# Side-chain changes in a nanobody against a GIY-YIG nuclease

The target is a bacterial GIY-YIG nuclease family protein.

Target sequence: MAQRLKVSLKPKPALTMRRVALEHERLVYVICADKKLKYPNGYSQIAYIGTTKNGIARVAASAAFRSWDVLWSRGVHSADVRIVTCRPRQGFKSWMKLERALILAFREKFGEPPMCNVQGRAMKLQDEFDRFSFDRLSRIIDTLSETGAKSEREPITDTITGGDEEEA

Starting nanobody, numbered sequentially along its chain: EVQLVESGGGLVQAGGSLRLSCAASGSGYRLQFSRWYRQAPGKQRELVASIDLGGTTNYVDSVKGRFTISRDNAENTLYLQMNSLKPEDTAVYYCWDLNFNGIIRPYWGQGTQVTVSS

Modelled complex:
């Protein structure tokens, strides 16, 4: 009979990100550049808003890889990943509604969708702002757009991952 | 810290072959989304080939059928097999890897010279 192994958690950013991913199967992630990007109605570090069912590190890295040439052309040297969730849970696909709501709220505030969400210009508003408060979405967007450009950014949650890719 | 070190460059006659290697090192660093770039004198650095985490490859038209990018995950090494070399392939070749380890950022090698004589 094999003896059960104990798992020890270390207080590191990578472990914090893995715990968040494990607790939420379906997440909205936001890729934040290391500098503010110019938009029609202001500046924001938000480059991309996406969603995943599992494997946040792999999916976010893949999204960044597909968009890296655009980000590089704007002088971006690095990016980090933030997680946004909704509570209470509203059934399956609530994370897809949240993703849309954030993209639409960003477009409303800044005049365009995040620059790597190329299809966000054609996105049609439905009931997203009835389901999610625009004021709350706007505060999240403002926080993630924070102007600590060359200084350390203050995360909404310390969910930046440095850990291994999670698959399976 | 993290280092990407290229090797395998040199002088070769047109029609010849070279194999470039890029060995990645650093605690916990594993190649993820890798590319080879090259820069000829007086020109901008240009993409040559890419390989994603799942092993899907892409090439610029000028090297398709002649160059092959590959990655050995066990050895943490990226390769570029260059066949049927032409003088136009003369450049400094750079290893590049976009990595998500805490943050998303690219790492660059220092480059290796490839010179193709006619």
């Amino acid at each position: 009979m094999a003896q059960r192994l104990k798992v020890s958690l270390k207080p590191k950013p990578a472990l914090t990100m893995r715990r968040v991913a494990l607790e939420h199967e379906r997440l909205v992630y936001v890729i934040c550049a290391d500098k503010k990007l110019k938009y029609p109605n202001g500046y924001s570090q938000i480059a991309y808003i996406g969603t995943t069912k599992n494997g946040i590190a792999r999916v976010a890295a893949s999204a960044a890889f597909r968009s890296w040439d655009v980000l590089w052309s704007r002088g971006v040297h690095s990016a980090d990943v933030r997680i946004v969730t909704c509570r209470p849970r509203q059934g399956f696909k609530s994370w897809m509604k949240l993703e849309r709501a954030l993209i639409l709220a960003f477009r409303e505030k800044f005049g365009e969708p995040p620059m790597c969400n190329v299809q966000g210009r054609a996105m049609k508003l439905q009931d997203e702002f009835d389901r999610f408060s625009f004021d709350r979405l706007s505060r999240i967007i403002d926080t993630l757009s924070e102007t600590g450009a060359k200084s350390e950014r203050e995360p909404i949650t310390d969910t930046i991952t440095g850990g291994d890719e999670e698959e399976a | 810290e993290v280092q990407l070190v290229e090797s395998g460059g040199g002088l070769v006659q047109a029609g010849g072959s070279l194999r470039l290697s890029c060995a990645a090192s650093g605690s916990g660093y594993r190649l993820q989304f890798s590319r080879w770039y090259r820069q000829a004198p007086g020109k901008q650095r240009e993409l040559v080939a890419s390989i994603d985490l799942g092993g899907t490859t892409n090439y610029v038209d000028s090297v398709k059928g002649r160059f092959t990018i590959s990655r050995d995950n066990a050895e943490n090494t990226l390769y570029l097999q260059m066949n049927s070399l032409k003088p136009e392939d003369t450049a400094v070749y750079y290893c590049w890897d976009l990595n998500f380890n805490g943050i998303i950022r690219p790492y660059w090698g220092q480059g290796t010279q490839v010179t193709v004589s006619s």

All structures here are computed models, and the binding outcomes are predicted from them, not measured.

## Ile104 to Leu

In the binder's CDR3 loop, Ile104 touches target Ala64, Ala79 and Val81, with a backbone hydrogen bond to Ala79. How does the Leu mutant stack up against the starting design on predicted binding?

Ahead of it, so it becomes the reference, the design on which later changes build. Leu104 keeps those interactions and adds target Ala61, probably because branching farther from the backbone suits this nonpolar patch. Elsewhere, binder Arg35 and Asp52 gain contacts with target Phe65, and binder Ile103 replaces Arg105 against target Ser78.

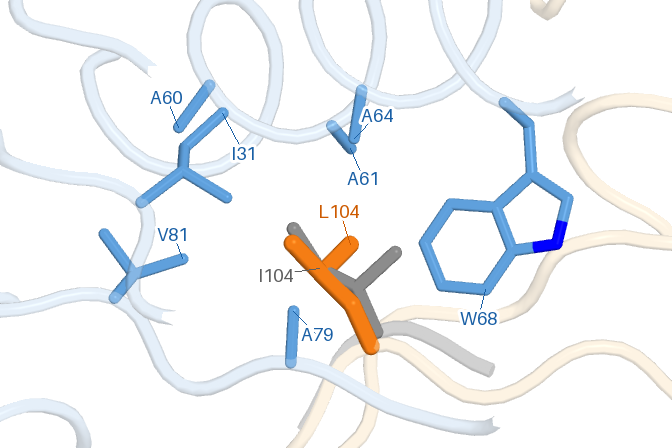
Ile104 to Leu, with the old side chain gray, the new one orange, and target residues including Ala61, Ala79 and Val81 blue. The close-ups each come from a single predicted structure, whose polar contacts are dashed; the text goes by what most predictions agree on, which may be fewer bonds.

## Phe100 to Leu and Gly102 to Leu

In CDR3, Phe100 rests on target Ala57, Ala61 and Val81, while Gly102 grazes target Thr157. How would binding shift if both became Leu?

It is predicted to weaken sharply, and no reliable bound arrangement emerges. Lost ring surface or lost glycine flexibility could be responsible.

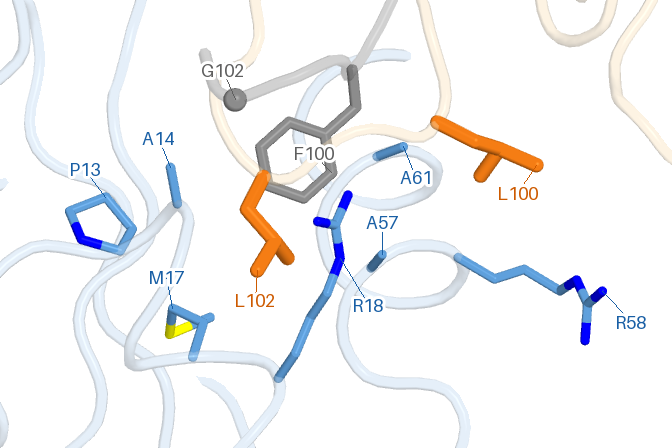
Phe100 to Leu and Gly102 to Leu, with target Ala57, Arg58 and Ala61.

## Trp96 to Leu

Trp96 in CDR3 lies against target Phe65 and Trp68. Is Leu here harmful or helpful?

Very harmful, by prediction. The mutant has no convincing placement on the target, suggesting that these aromatic helix residues need a broader partner than leucine.

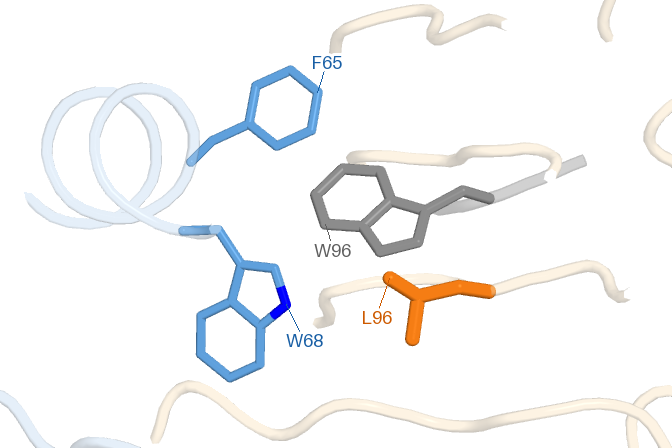
Trp96 to Leu beside target Phe65 and Trp68.

## Phe33 to Lys

Phe33 in CDR1 covers target Ala61, Ser62 and Phe65. Is the binder improved by Lys?

It appears not; predicted binding worsens greatly, leaving no dependable complex. Burying a charge against this largely nonpolar surface is probably costly.

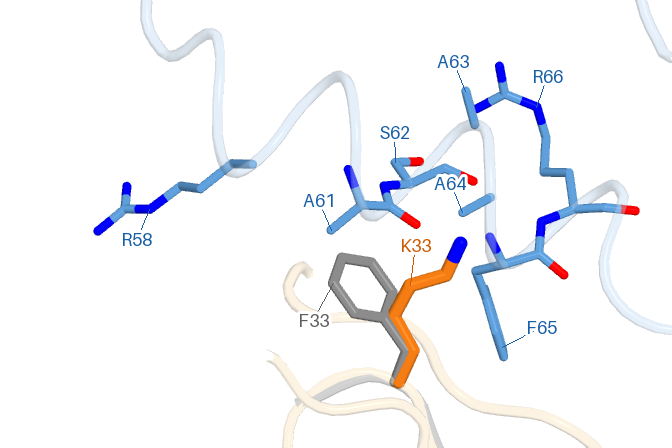
Phe33 to Lys, overlaid on the reference pose near target Ala61, Ser62 and Phe65.

## Ser50 to Trp and Leu104 to Pro

Ser50 in CDR2 just brushes target Phe65. Binder Leu104 sits among target Ala61, Ala64, Ala79 and Val81. Where does the mutant with Trp50 and Pro104 stand against the reference?

Far behind in predicted binding, with its placement uncertain. Proline cannot donate a backbone hydrogen bond and may disrupt the pairing with target Ala79, while tryptophan may crowd the interface. Either could suffice.

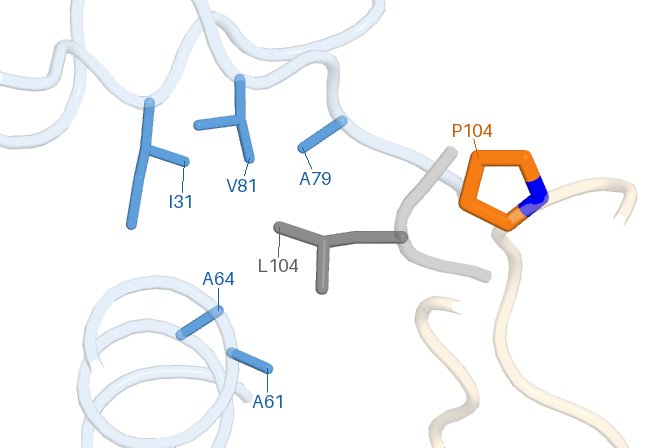
Leu104 to Pro, overlaid on the reference pose near target Ala64, Ala79 and Val81.

## Ser34 to Val and Pro106 to Trp

Ser34 in CDR1 scarcely reaches target Phe65, and Pro106 in CDR3 leans on target Trp68. What would happen to binding with Val34 and Trp106?

It is expected to fall steeply, and no trustworthy pose is found. Compact proline fits well against aromatic rings and tryptophan may be too bulky, though Val34 could also contribute.

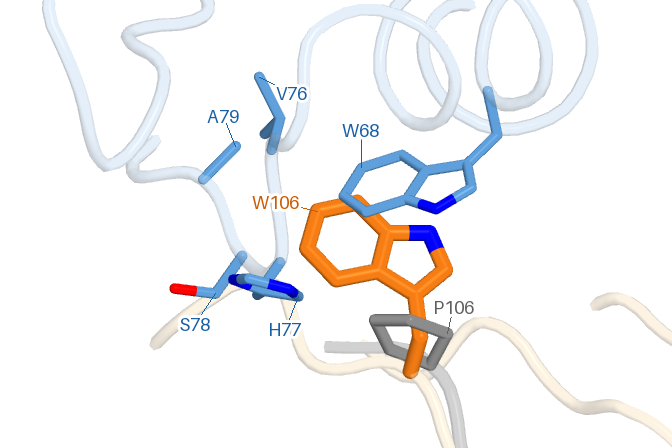
Pro106 to Trp, overlaid on the reference pose near target Trp68, His77 and Ser78.

## Leu53 to Ile

Leu53 in CDR2 touches target Arg58. Does Ile help or harm?

Neither, apparently: predicted binding is about the same, and the reference keeps Leu. Ile53 also meets target Arg58, whose flexible side chain probably accommodates either shape.

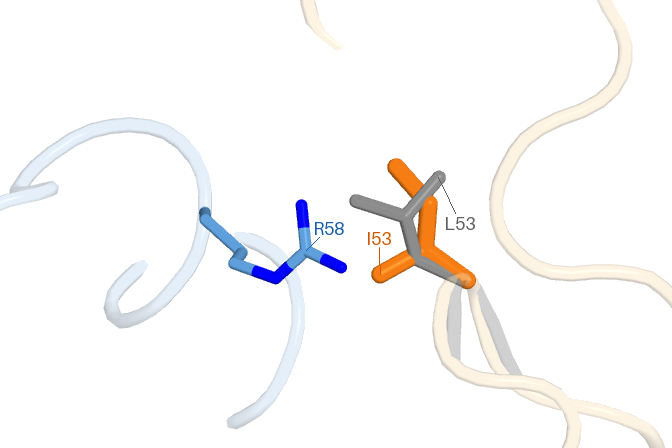
Leu53 to Ile beside target Arg58.

## Ser34 to Asn and Leu53 to Tyr

Binder Ser34 lies at the fringe of target Phe65, and binder Leu53 contacts target Arg58. Do Asn34 and Tyr53 improve the design?

The prediction says so, and both enter the reference. Each keeps its predecessor's partner, so the contacts do not explain the gain. An aromatic ring may suit arginine's flat, charged tip, but neither change can be credited alone.

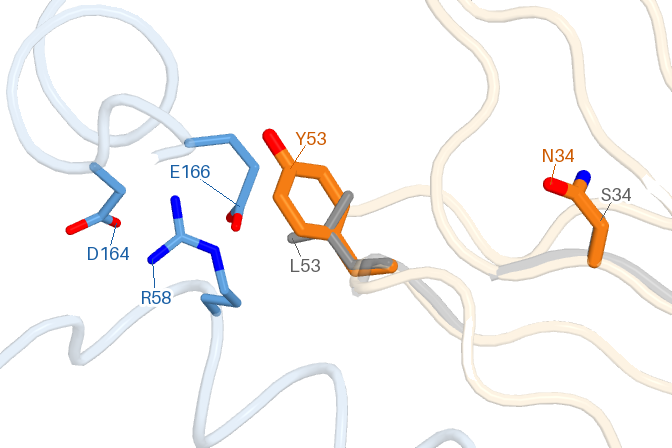
Leu53 to Tyr and Ser34 to Asn near target Arg58, Asp164 and Glu166, with the previous binder overlaid on the new pose.

## Ser50 to Arg and Tyr53 to Met

Binder Ser50 hardly meets target Phe65, while binder Tyr53 lies against target Arg58. How does the mutant with Arg50 and Met53 compare with the reference?

Its predicted binding is far behind. Arg50 now presses on target Phe65, and Met53 almost loses Arg58. A bulky charge beside the nonpolar core, looser packing at 53, or both may explain it.

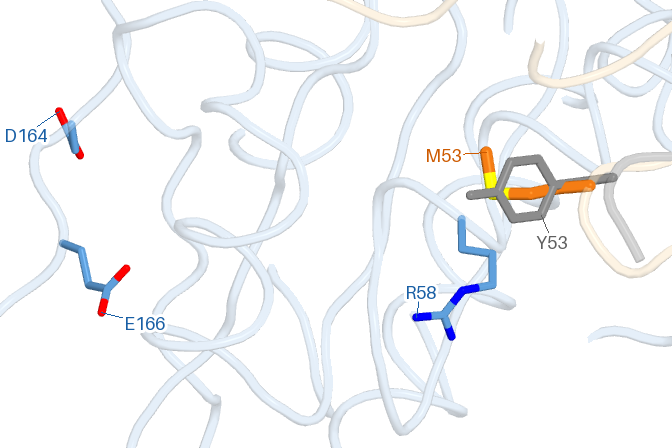
Tyr53 to Met with target Arg58, Asp164 and Glu166.

## Phe33 to Leu

Binder Phe33 still spans target Ala61, Ser62 and Phe65. How would binding shift with Leu?

It is predicted to strengthen, and Leu33 joins the reference. Leucine gives up target Ser62 but holds Ala61 and Phe65, while binder Tyr53 now reaches target Ala61. The smaller hydrophobic side chain may let its neighbor settle closer.

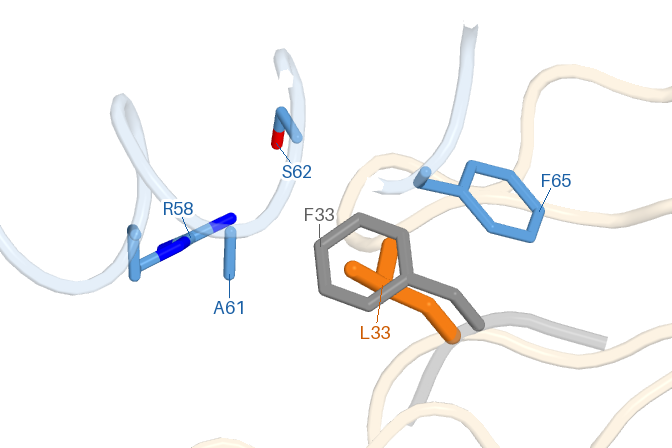
Phe33 to Leu among target Arg58, Ala61, Ser62 and Phe65.

## Leu33 to Tyr and Tyr53 to Phe

Binder Leu33 touches target Ala61 and Phe65, and binder Tyr53 touches target Arg58 and Ala61. Is pairing Tyr33 with Phe53 harmful or helpful?

Harmful, according to the prediction. Tyr33 keeps leucine's partners and hydrogen-bonds to target Ser62 and the Arg58 backbone, but Phe53 lacks the Ala61 contact. New hydrogen bonds may not repay the cost of displacing water and disturbing the packing.

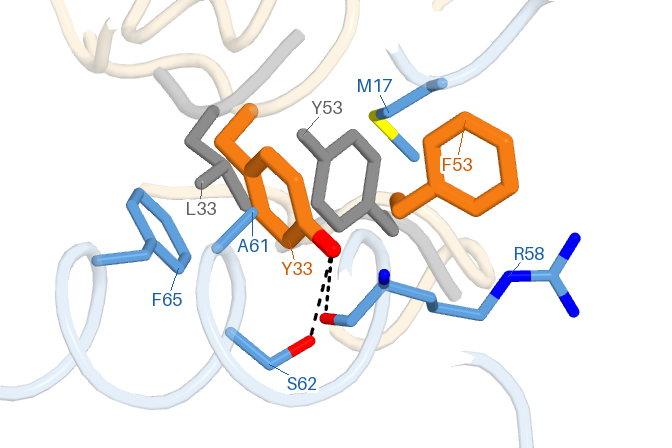
Leu33 to Tyr and Tyr53 to Phe with target Arg58, Ala61, Ser62 and Phe65.

## Asn34 to Leu

Binder Asn34 only skims target Phe65. Is the binder improved by Leu?

It appears not; predicted binding hardly moves, and Asn stays. Leu34 is just as peripheral, which probably explains the tolerance, although binder Leu104 loses touch with target Ala64.

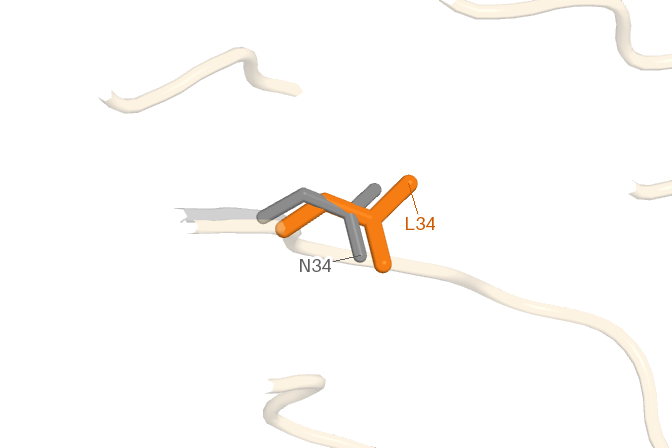
Asn34 to Leu, with no target residue near enough to draw.

## Leu33 to Gly

Binder Leu33 fills the space against target Ala61 and Phe65. How does the Gly mutant measure up to the reference?

It falls behind on predicted binding. Gly33 makes little contact, while binder Ser50 gains target Phe65 and binder Tyr53 gains target Ser62 and Phe65. These neighbors seem to compensate only partly for the missing side chain.

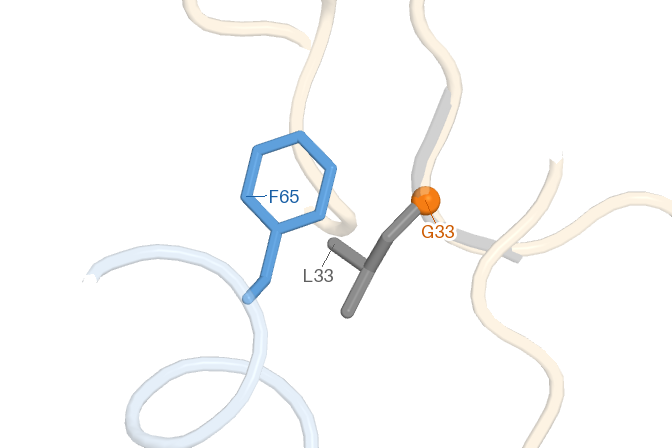
Leu33 to Gly near target Phe65, with the reference overlaid on the new pose.

## Ser50 to Lys and Ile51 to Tyr

Ser50 and Ile51 in CDR2 make only glancing contact with target Phe65. How would binding respond to Lys50 and Tyr51?

It is predicted to weaken greatly, with no credible complex. This fits a shortage of room at 50, as with Trp and Arg, but each of those mutants also carries a second change.

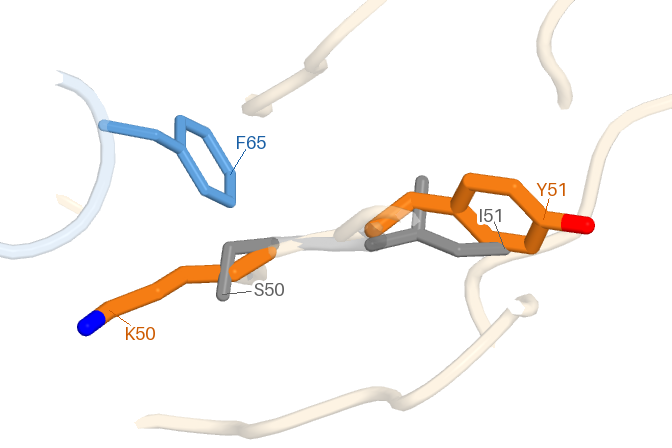
Ser50 to Lys and Ile51 to Tyr, overlaid on the reference pose near target Phe65.

## Leu98 to Ile

Leu98 in CDR3 nestles among target Ala64, Phe65 and Trp68. Is its isomer Ile harmful or helpful?

Severely harmful in the model, although Ile98 keeps the same partners. Binder Tyr53 and Phe100 both lose target Ala61, while binder Leu104 gains target Ile31 and Ala60. Branching next to the backbone may shift how the whole interface sits.

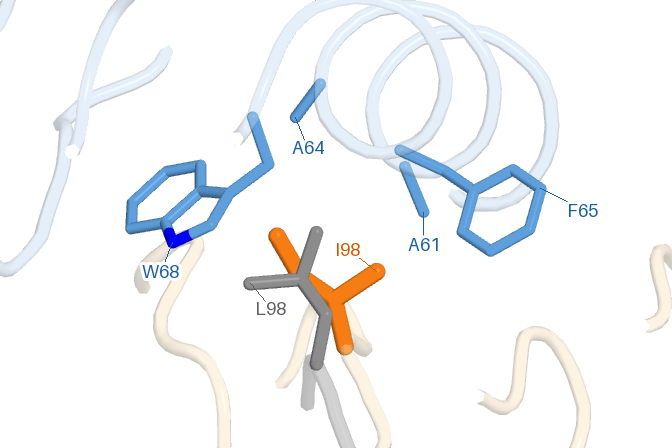
Leu98 to Ile with target Ala61, Ala64, Phe65 and Trp68.

## Leu33 to Ile

Binder Leu33 meets the target helix at Ala61 and Phe65. Does Ile improve the binder?

Apparently not; predicted binding is much worse, and the bound arrangement is unresolved. Since even glycine costs less, isoleucine's branch near the backbone may clash or distort the local structure.

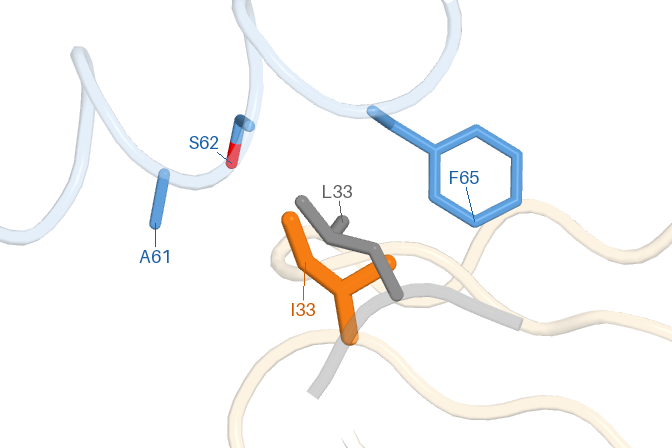
Leu33 to Ile beside target Ala61, Ser62 and Phe65.

## Phe100 to Leu and Gly102 to Ala

Binder Phe100 bridges target Ala57, Ala61 and Val81, and binder Gly102 now grazes target Asp80. How does the mutant with Leu100 and Ala102 stack up against the reference?

Behind it on predicted binding. Leu100 keeps the alanines but misses Val81, Ala102 picks up target Pro155, and binder Leu104 loses target Ala64. Leucine may be too short to bridge helix and strand, though Ala102 could share the blame.

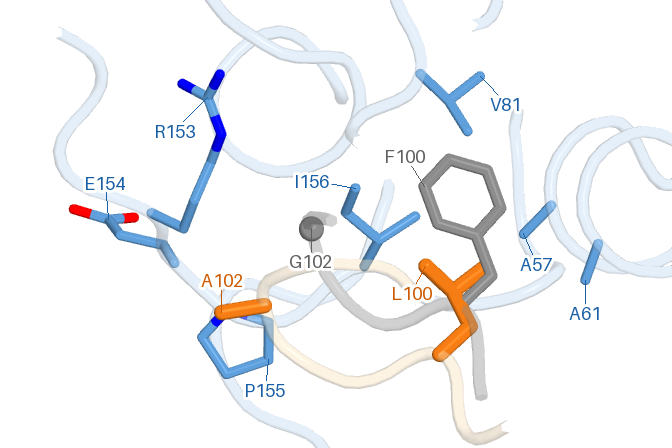
Phe100 to Leu and Gly102 to Ala with target Ala57, Ala61, Val81 and Pro155.

## What this target wants from a binder

The best design combines Phe33 to Leu, Ser34 to Asn, Leu53 to Tyr and Ile104 to Leu. It is predicted to bind far better than the start, with a confidently modeled interface.

Final sequence: EVQLVESGGGLVQAGGSLRLSCAASGSGYRLQLNRWYRQAPGKQRELVASIDYGGTTNYVDSVKGRFTISRDNAENTLYLQMNSLKPEDTAVYYCWDLNFNGILRPYWGQGTQVTVSS

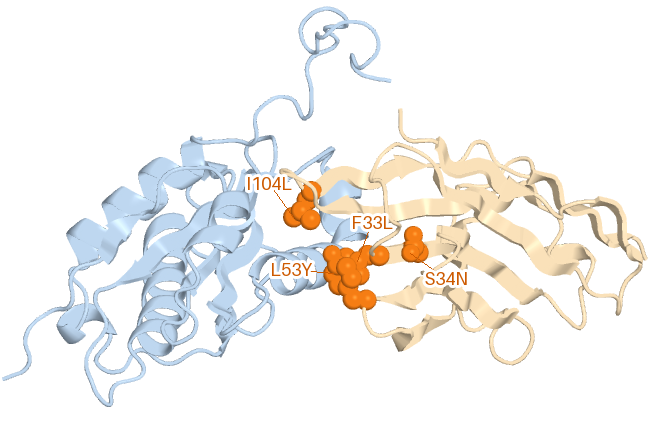
The final complex, with the target pale blue, the binder pale orange and the changed side chains as orange spheres.

The predictions favor a closely fitted hydrophobic surface over the target helix from Ala57 to Trp68 and the strand at Ala79 and Val81. On the binder, that means a broad aromatic at 96, probably another at 100, and leucine over isoleucine at 33, 98 and 104. Tyr53 and a compact Pro106 also appear suitable, though the evidence comes from paired changes.

Polar contacts border this modeled core. Binder Arg35 forms a salt bridge with target Asp69, binder Tyr37 hydrogen-bonds to the same residue, and binder Leu104 pairs its backbone with target Ala79.

The predictions disfavor lysine or glycine at binder position 33 and, less certainly, tyrosine there, large residues at 50 and proline at 104. Position 34 accepts Asn or Leu, but in the core even a swap between isomers can be costly.